The target was the putative beta-lactamase-inhibitor-like PepSY-like domain-containing protein from Sphingobacterium.

Target sequence: MWILVNSFQQKFPKAKKVDWELKGNVYEAEFETDLFGIDQEVWFQHNGKLLRYKTEINIRELPKSVLNRVKRDFPGYRIEDAKKITAEQKVSYAFEVKSRKEEWKLVLDSEGNVLTKVRD

Starting minibinder: MDEPMTVRLTMDFRTGMLSFDFLDRAGQPVRIRMPFRPESAEAYVERLRERFPPELLRGLSAAPESILRFPRRSDGERVVDAFMRIVEEDLQ

Backbone model:
């Protein structure tokens, strides 16, 4: 545990209200930073290796490639709950697309390729 | 700088989740939650008693709530870390 705490403090020195949970063999930390209390989540191995980092973002922070893909594949749908995910130096974007009749959970890479697509 | 530390240990026997609540060195609340086997709670406590002198484990029991007060933060960190390892080993 001490390796996790030190690695976390070095990477997120302004984190507040840190809540760690052991899920299987991985520790998940949820915390707040700075103004507006933006929720962030990180996943660590026992050895302190950062596996994944996930933060809420504004829809305006989505790459044009992602926005264009959504416009093409889901015309007229609203984008909600956008998050940026960094894992092993790769960036992806998770969000929901909603219409009156259906909702989808999507993950796309920074080039607009669909990585996962799950109907809610 | 080795300040006093208070740790609230909560064992929820219905859900099989335990938590440690304490303040970090900057005074911010920290919570660590993990699953545990309710039937093993007494064994966890006994394993800690084998590793630490009884004065460091005042207030520790296999009860739903234990308040642990450590004069030195370093001792509190060592006890919590050892407890977590014992539980992790039991879950494997």
């Amino acid at each position: 545990m001490w390796i996790l705490v030190n690695s976390f403090q070095q990477k997120f020195p302004k984190a507040k209200k840190v809540d760690w949970e052991l899920k299987g063999n991985v520790y998940e930390a949820e915390f707040e930073t700075d103004l507006f209390g933006i929720d962030q989540e990180v996943w660590f191995q026992h050895n302190g290796k950062l596996l994944r980092y996930k933060t809420e973002i504004n829809i305006r922070e989505l790459p044009k490639s992602v926005l264009n893909r959504v416009k093409r594949d889901f015309p007229g749908y609203r984008i909600e709950d956008a998050k940026k995910i960094t894992a092993e130096q790769k960036v992806s974007y998770a969000f929901e697309v909603k219409s009156r009749k259906e909702e989808w959970k999507l993950v796309l890479d920074s080039e607009g390729n669909v990585l996962t697509k799950v109907r809610d | 700088m080795d300040e006093p530390m208070t740790v609230r240990l909560t064992m929820d026997f219905r859900t099989g989740m335990l938590s440690f609540d304490f303040l970090d060195r900057a005074g911010q609340p920290v919570r660590i939650r993990m699953p545990f086997r309710p039937e093993s709670a007494e064994a966890y406590v006994e394993r800690l008693r084998e590793r630490f002198p009884p004065e460091l484990l005042r207030g520790l029991s296999a009860a739903p709530e234990s308040i642990l007060r450590f004069p030195r933060r370093s001792d509190g960190e060592r006890v919590v870390d050892a407890f977590m390892r014992i539980v992790e080993e039991d879950l494997q």

All structures and effects on binding described here were computed, and none was measured.

Pro29Asp + Arg31Pro, both in the binder's third strand, made predicted affinity fall sharply from that of the starting design, the initial reference. Pro29 had rested against target Lys17, while the backbone of Arg31 had hydrogen-bonded to target Val18 and Trp20, pairing a strand from each protein. The variant had no reliable bound structure. Proline lacks an amide hydrogen, so it probably disrupted this pairing, although the aspartate may have contributed.

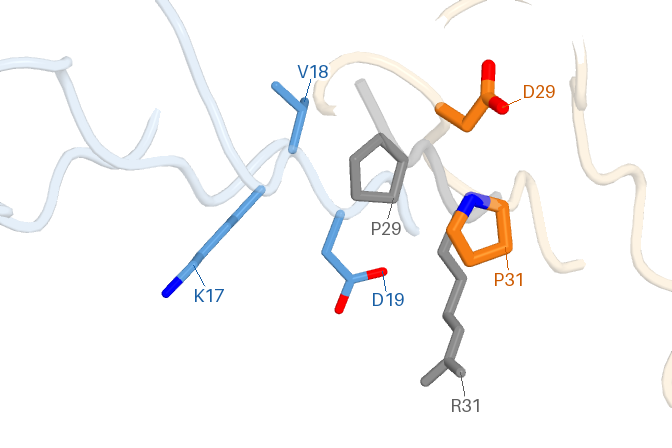
Arg31Pro and Pro29Asp are shown with target Lys17, Val18 and Asp19, with old side chains in gray, new ones in orange and target residues in blue. Throughout, dashed lines are the polar contacts of just the one model drawn; a bond that most other predictions lack is treated as absent in the text.

Arg31Tyr + Glu88Leu was predicted to be very harmful, and the binder could not be placed with confidence. Arg31 had lain against the target's acidic Asp19, and Glu88, in the binder's second helix, had hydrogen-bonded to target Tyr27. Tyrosine can still pair through its backbone, so the trouble may have been the lost positive charge or leucine's inability to replace the bond to Tyr27.

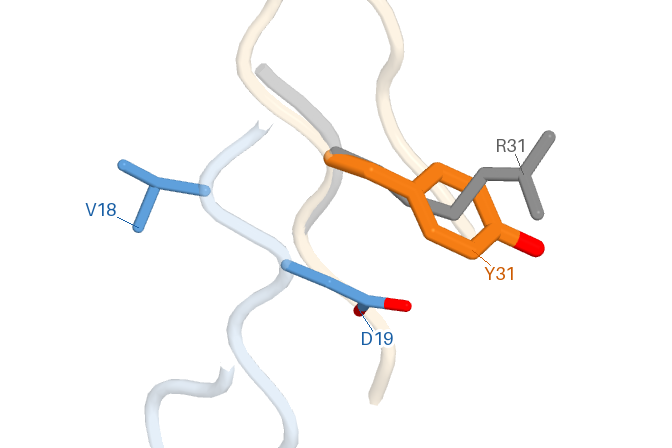
Arg31Tyr is shown beside target Val18 and Asp19.

With Ile32Glu + Glu88Met, predicted affinity fell steeply, and no convincing complex emerged. Ile32, in the third strand, had packed against target Met1 and Trp20, a nonpolar setting likely to disfavor a carboxylate. Glu88 had touched target Leu22 and His46 besides bonding to Tyr27, so either change could have mattered.

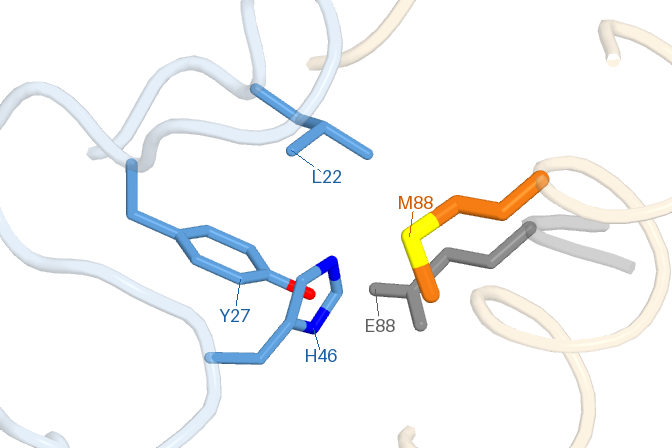
Glu88Met appears with target Leu22, Tyr27 and His46.

Val30His + Val80Ile raised predicted affinity and became the reference. In the third strand, Val30 had only grazed target Val18 and Trp20. Histidine reached Val5 and Phe8 on the target's helix, packed against Val18 and hydrogen-bonded to Trp20. In the binder's second helix, Ile80 met target Trp2, where valine had made no lasting contact. Fuller coverage of these nonpolar residues plausibly outweighed the loss of hydrogen bonds to target Met1 and Tyr27, though neither change was tested alone.

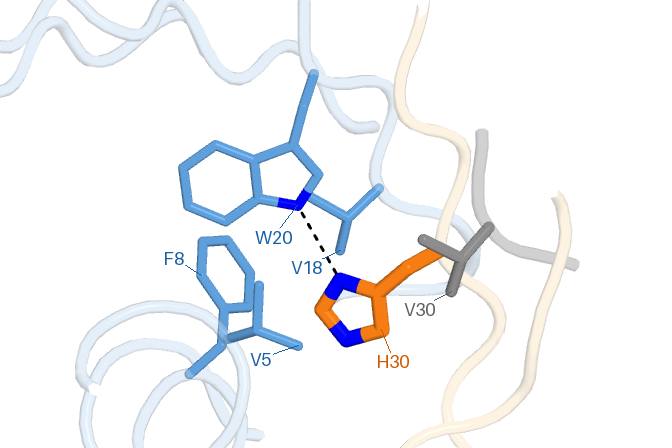
Val30His is drawn among target Val5, Phe8, Val18 and Trp20.

Phe22Lys + Ile80Ala brought a large fall in predicted affinity. Phe22, in the binder's second strand, had covered target Trp2 and Val5, and Ile80 had also leaned on Trp2. Neither replacement kept a steady contact. Binder Ile32 and Met84 picked up contacts with Trp2, but these apparently could not make up for exchanging two sizeable hydrophobic groups for a charge and a methyl.

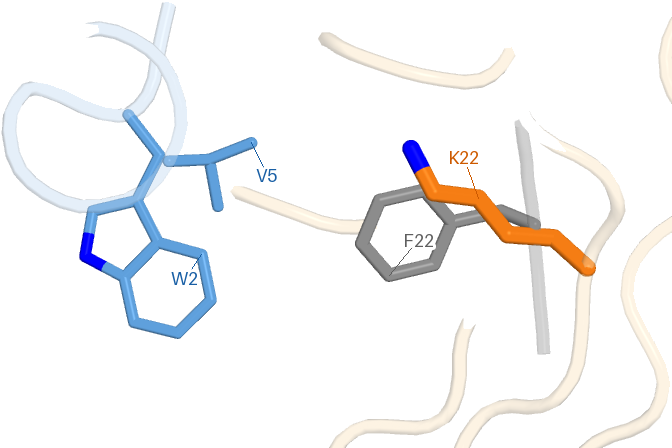
Phe22Lys is shown near target Trp2 and Val5.

Gln28Trp + His30Ile was predicted to be harmless but offered no gain, so the reference stood. Gln28, in the third strand, had hydrogen-bonded to target Gln9 and the Ala15 backbone, whereas tryptophan lay against Lys16. Ile30 only brushed target Val18 and Trp20, while binder Glu88 regained its bond to target Tyr27. The gains may have offset the losses, and His30 was evidently dispensable in this combination.

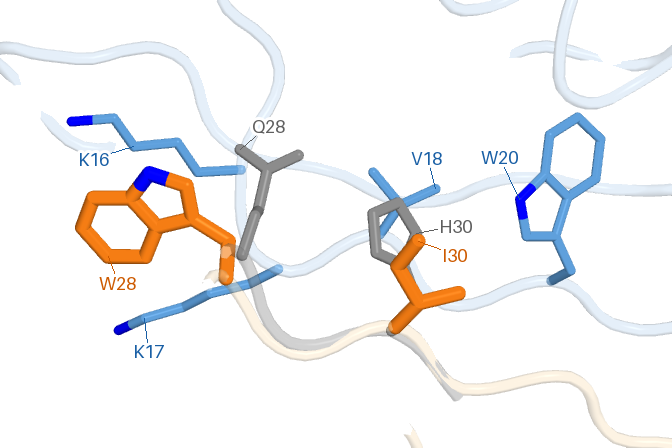
Gln28Trp and His30Ile appear with target Lys16, Lys17, Val18 and Trp20, with the old binder superimposed on the new pose.

Asp24Val + Ile80Val left predicted affinity about level and was not kept. In the second strand, Val24 packed against target Val5, which aspartate had hardly reached. Val80 now held the contact with target Trp2, suggesting that isoleucine's extra carbon was not essential here.

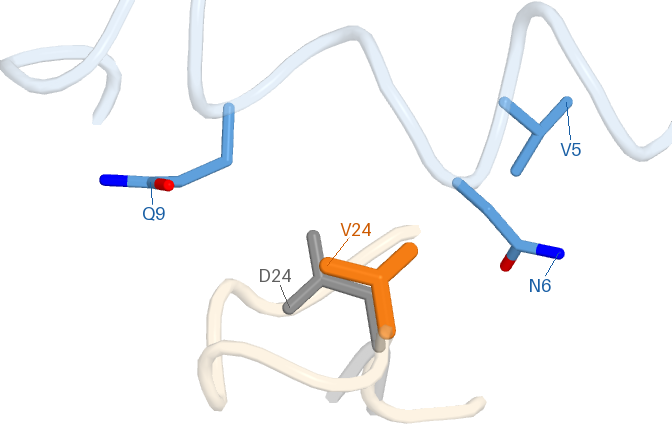
Asp24Val is drawn beside target Val5, Asn6 and Gln9.

His30Trp + Asp81Tyr was predicted to be neutral, leaving the reference in place. Trp30 spread across target Val5, Phe8, Gln9, Val18 and Trp20, but lacked histidine's hydrogen bond to Trp20. Tyr81, in the second helix, similarly kept aspartate's contact with target Trp2 without its hydrogen bond. The larger rings seem to have traded polar interactions for packing, with no net benefit.

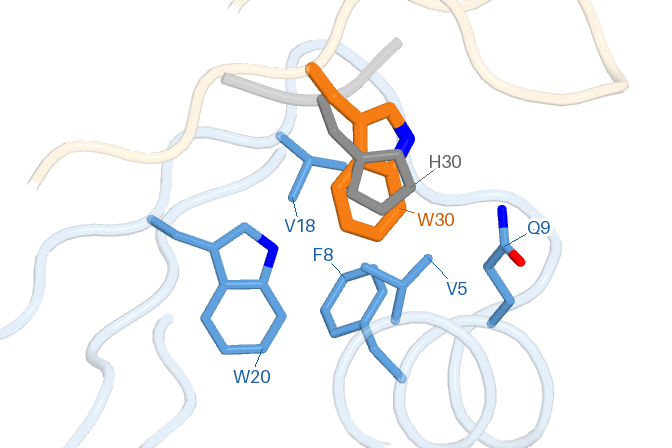
His30Trp is shown among target Val5, Phe8, Gln9, Val18 and Trp20.

Arg33Ala + Met84Ser sent predicted affinity far down, leaving no dependable binding arrangement. Arg33, in the third strand, had formed salt bridges with target Asp19 and Glu21 while its backbone paired with Trp20 and Leu22. Met84, in the second helix, had only skimmed target Met1 and Leu22, so the missing salt bridges were the likelier cause.

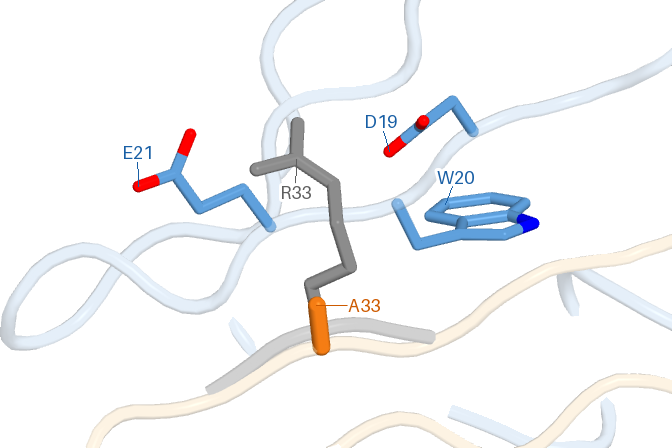
Arg33Ala appears with target Asp19, Trp20 and Glu21, with the variant overlaid on the reference pose.

Arg33Trp + Glu77Val was predicted to be severely harmful, and the binder's placement became uncertain. Tryptophan offered bulk but no positive charge for the target's acidic pair. Glu77, in the second helix, had touched target Trp2 and hydrogen-bonded to Asn6, so polar interactions were probably lost at both sites.

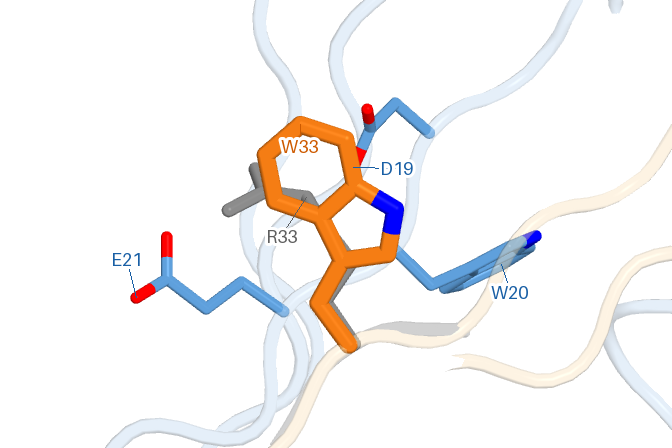
Arg33Trp is shown by target Asp19, Trp20 and Glu21, with the variant placed in the reference pose.

Under Phe22Tyr + Arg33Lys, predicted affinity fell. Lys33 preserved the backbone pairing and the salt bridge to target Glu21, but lost the one to Asp19. Tyr22 stayed on target Trp2 but no longer covered Val5. Either loss could explain the decline, and the retained charge may be why it was milder than with alanine or tryptophan at binder position 33.

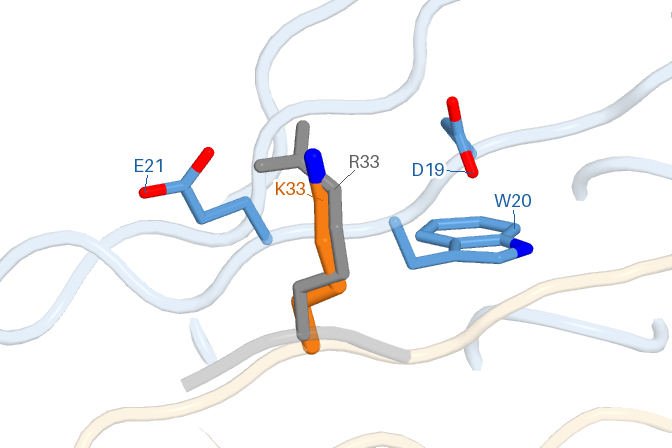
Arg33Lys is drawn with target Asp19, Trp20 and Glu21.

Gln28Phe + Arg33Phe lowered predicted affinity greatly and gave no trustworthy complex. Phenylalanine could reproduce neither glutamine's hydrogen bonds to target Gln9 and Ala15 nor arginine's salt bridges. Because an earlier variant had tolerated an aromatic residue at binder position 28, suspicion fell mainly on the loss of Arg33.

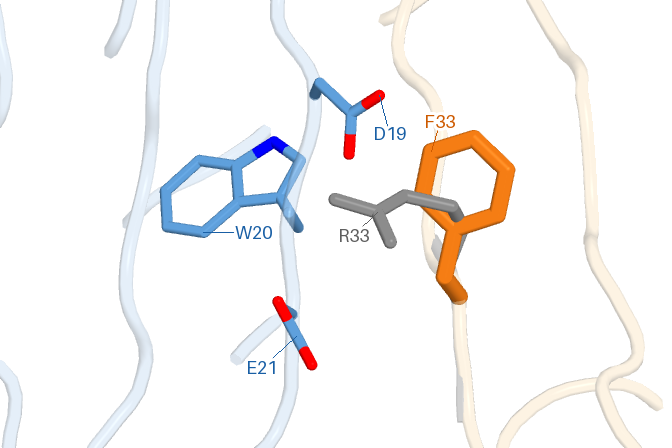
Arg33Phe appears beside target Asp19, Trp20 and Glu21, with the variant superimposed on the reference pose.

Gln28Val + Ile32Met was predicted to be helpful and became the reference. Val28 gave up glutamine's hydrogen bonds and made only glancing contact with target Ala15 through Val18. Met32 kept the contacts with target Met1 and Trp20 and extended to Tyr27, which binder Met84 now also touched. Methionine's longer, flexible chain may have fitted these aromatic residues better, although the changes were not separated and binder His30 lost contact with target Val5 and Phe8.

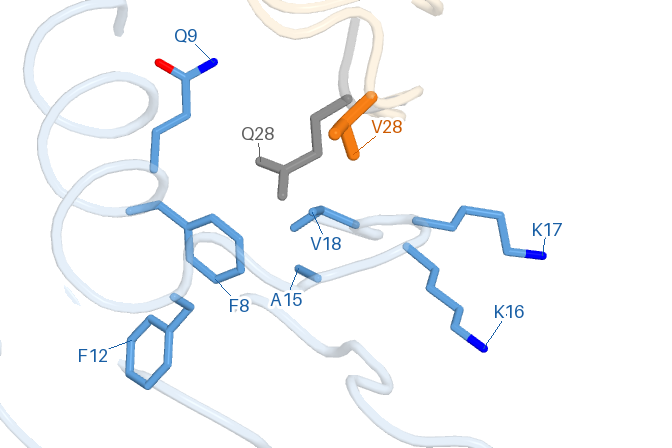
Gln28Val is shown with target Phe8, Gln9, Phe12 and Ala15 through Val18.

With Asp81Pro + Glu88Asn, predicted affinity rose, and both changes were carried into the new reference. Pro81 packed against target Trp2, replacing aspartate's hydrogen bonds to Trp2 and the Met1 backbone. Asn88 stayed against target Leu22 but exchanged the bond to Tyr27 for bonds to Asn25 and the Gly24 backbone. A short amide that both donates and accepts hydrogen bonds plausibly suited this target loop, as proline's ring suited the tryptophan, but their shares of the gain remained unknown.

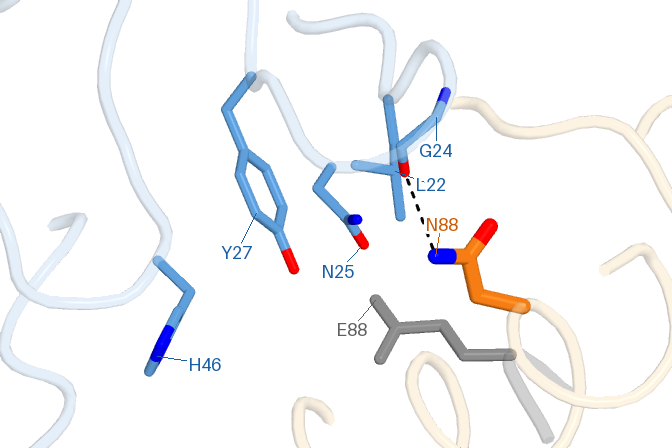
Glu88Asn is drawn among target Leu22, Gly24, Asn25, Tyr27 and His46.

Asp24Glu + Met32Gly caused a steep fall in predicted affinity, with no credible bound position. Met32 had been nestled against target Trp2, Trp20 and Tyr27. Glycine removed that side chain and probably loosened the pairing strand as well. Lengthening Asp24 may also have disturbed its hydrogen bond to target Gln9.

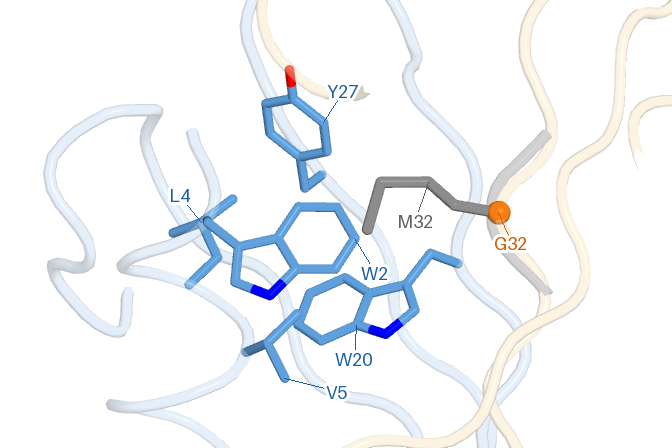
Met32Gly appears with target Trp2, Leu4, Val5, Trp20 and Tyr27.

Met32Leu + Asn88His was predicted to be harmless, without displacing the reference. Leu32 retained the contacts with target Trp20 and Tyr27, though not Trp2. His88 kept the packing against target Leu22 and the hydrogen bonds to Gly24 and Asn25. Both sites appeared to accept substitutes of similar chemistry.

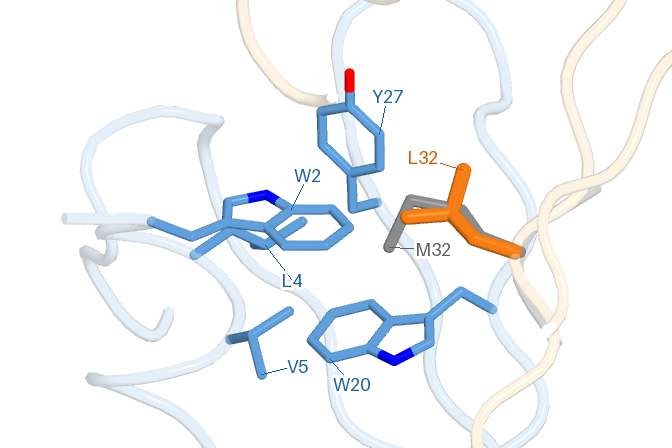
Met32Leu is shown among target Trp2, Leu4, Val5, Trp20 and Tyr27.

Met17Arg + Arg31Met lowered predicted affinity and was set aside. Arg17, in the binder's second strand, made a salt bridge to target Glu21, which methionine had scarcely touched. Met31 kept the backbone pairing and added contact with target Asp19, while binder His30 lost its hold on target Phe8. These contacts did not clearly explain the fall.

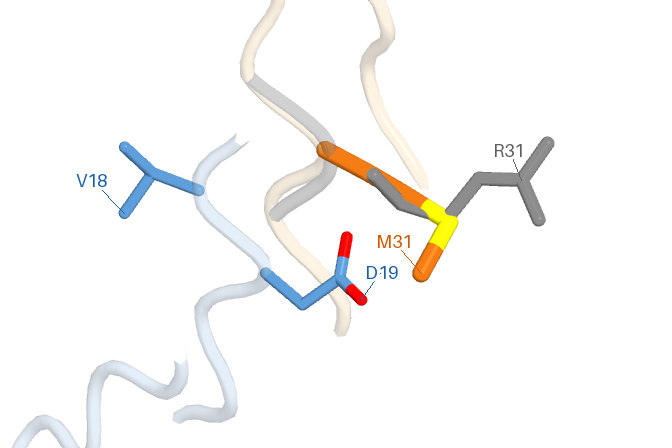
Arg31Met is drawn next to target Val18 and Asp19.

The best design overall carried Gln28Val + Val30His + Ile32Met + Val80Ile + Asp81Pro + Glu88Asn, and its predicted affinity was far above that of the start, with a confidently modelled interface.

Final sequence: MDEPMTVRLTMDFRTGMLSFDFLDRAGVPHRMRMPFRPESAEAYVERLRERFPPELLRGLSAAPESILRFPRRSDGERVIPAFMRIVNEDLQ

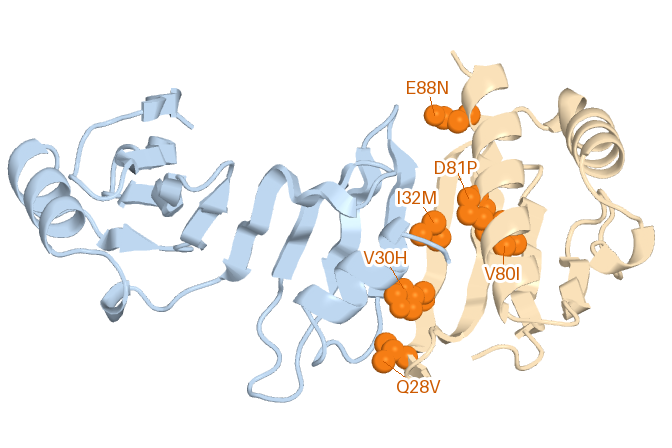
The whole final complex is shown with the target in pale blue, the binder in pale orange and side chains that differ from the start as orange spheres.

The predictions favored a binder whose third strand paired, through the backbone at positions 29, 31 and 33, with target Val18, Trp20 and Leu22. Along that strand they favored arginine at 33 facing the target's acidic residues, arginine at 31, and methionine or leucine at 32 against target Trp20 and Tyr27. Histidine at 30 combined packing with a hydrogen bond, though this position and 28 were more permissive. Around target Trp2, they favored nonpolar binder residues: phenylalanine at 22, isoleucine or valine at 80, and proline at 81. At 88, asparagine or histidine supplied hydrogen bonds to the target loop at Gly24 and Asn25.

Because changes came in pairs, each single-position preference remained an inference. With that limit, the predictions argued against replacing either Arg31 or Arg33, putting a charge or glycine at 32, stripping the hydrophobic cover from 22 and 80, or making 88 nonpolar.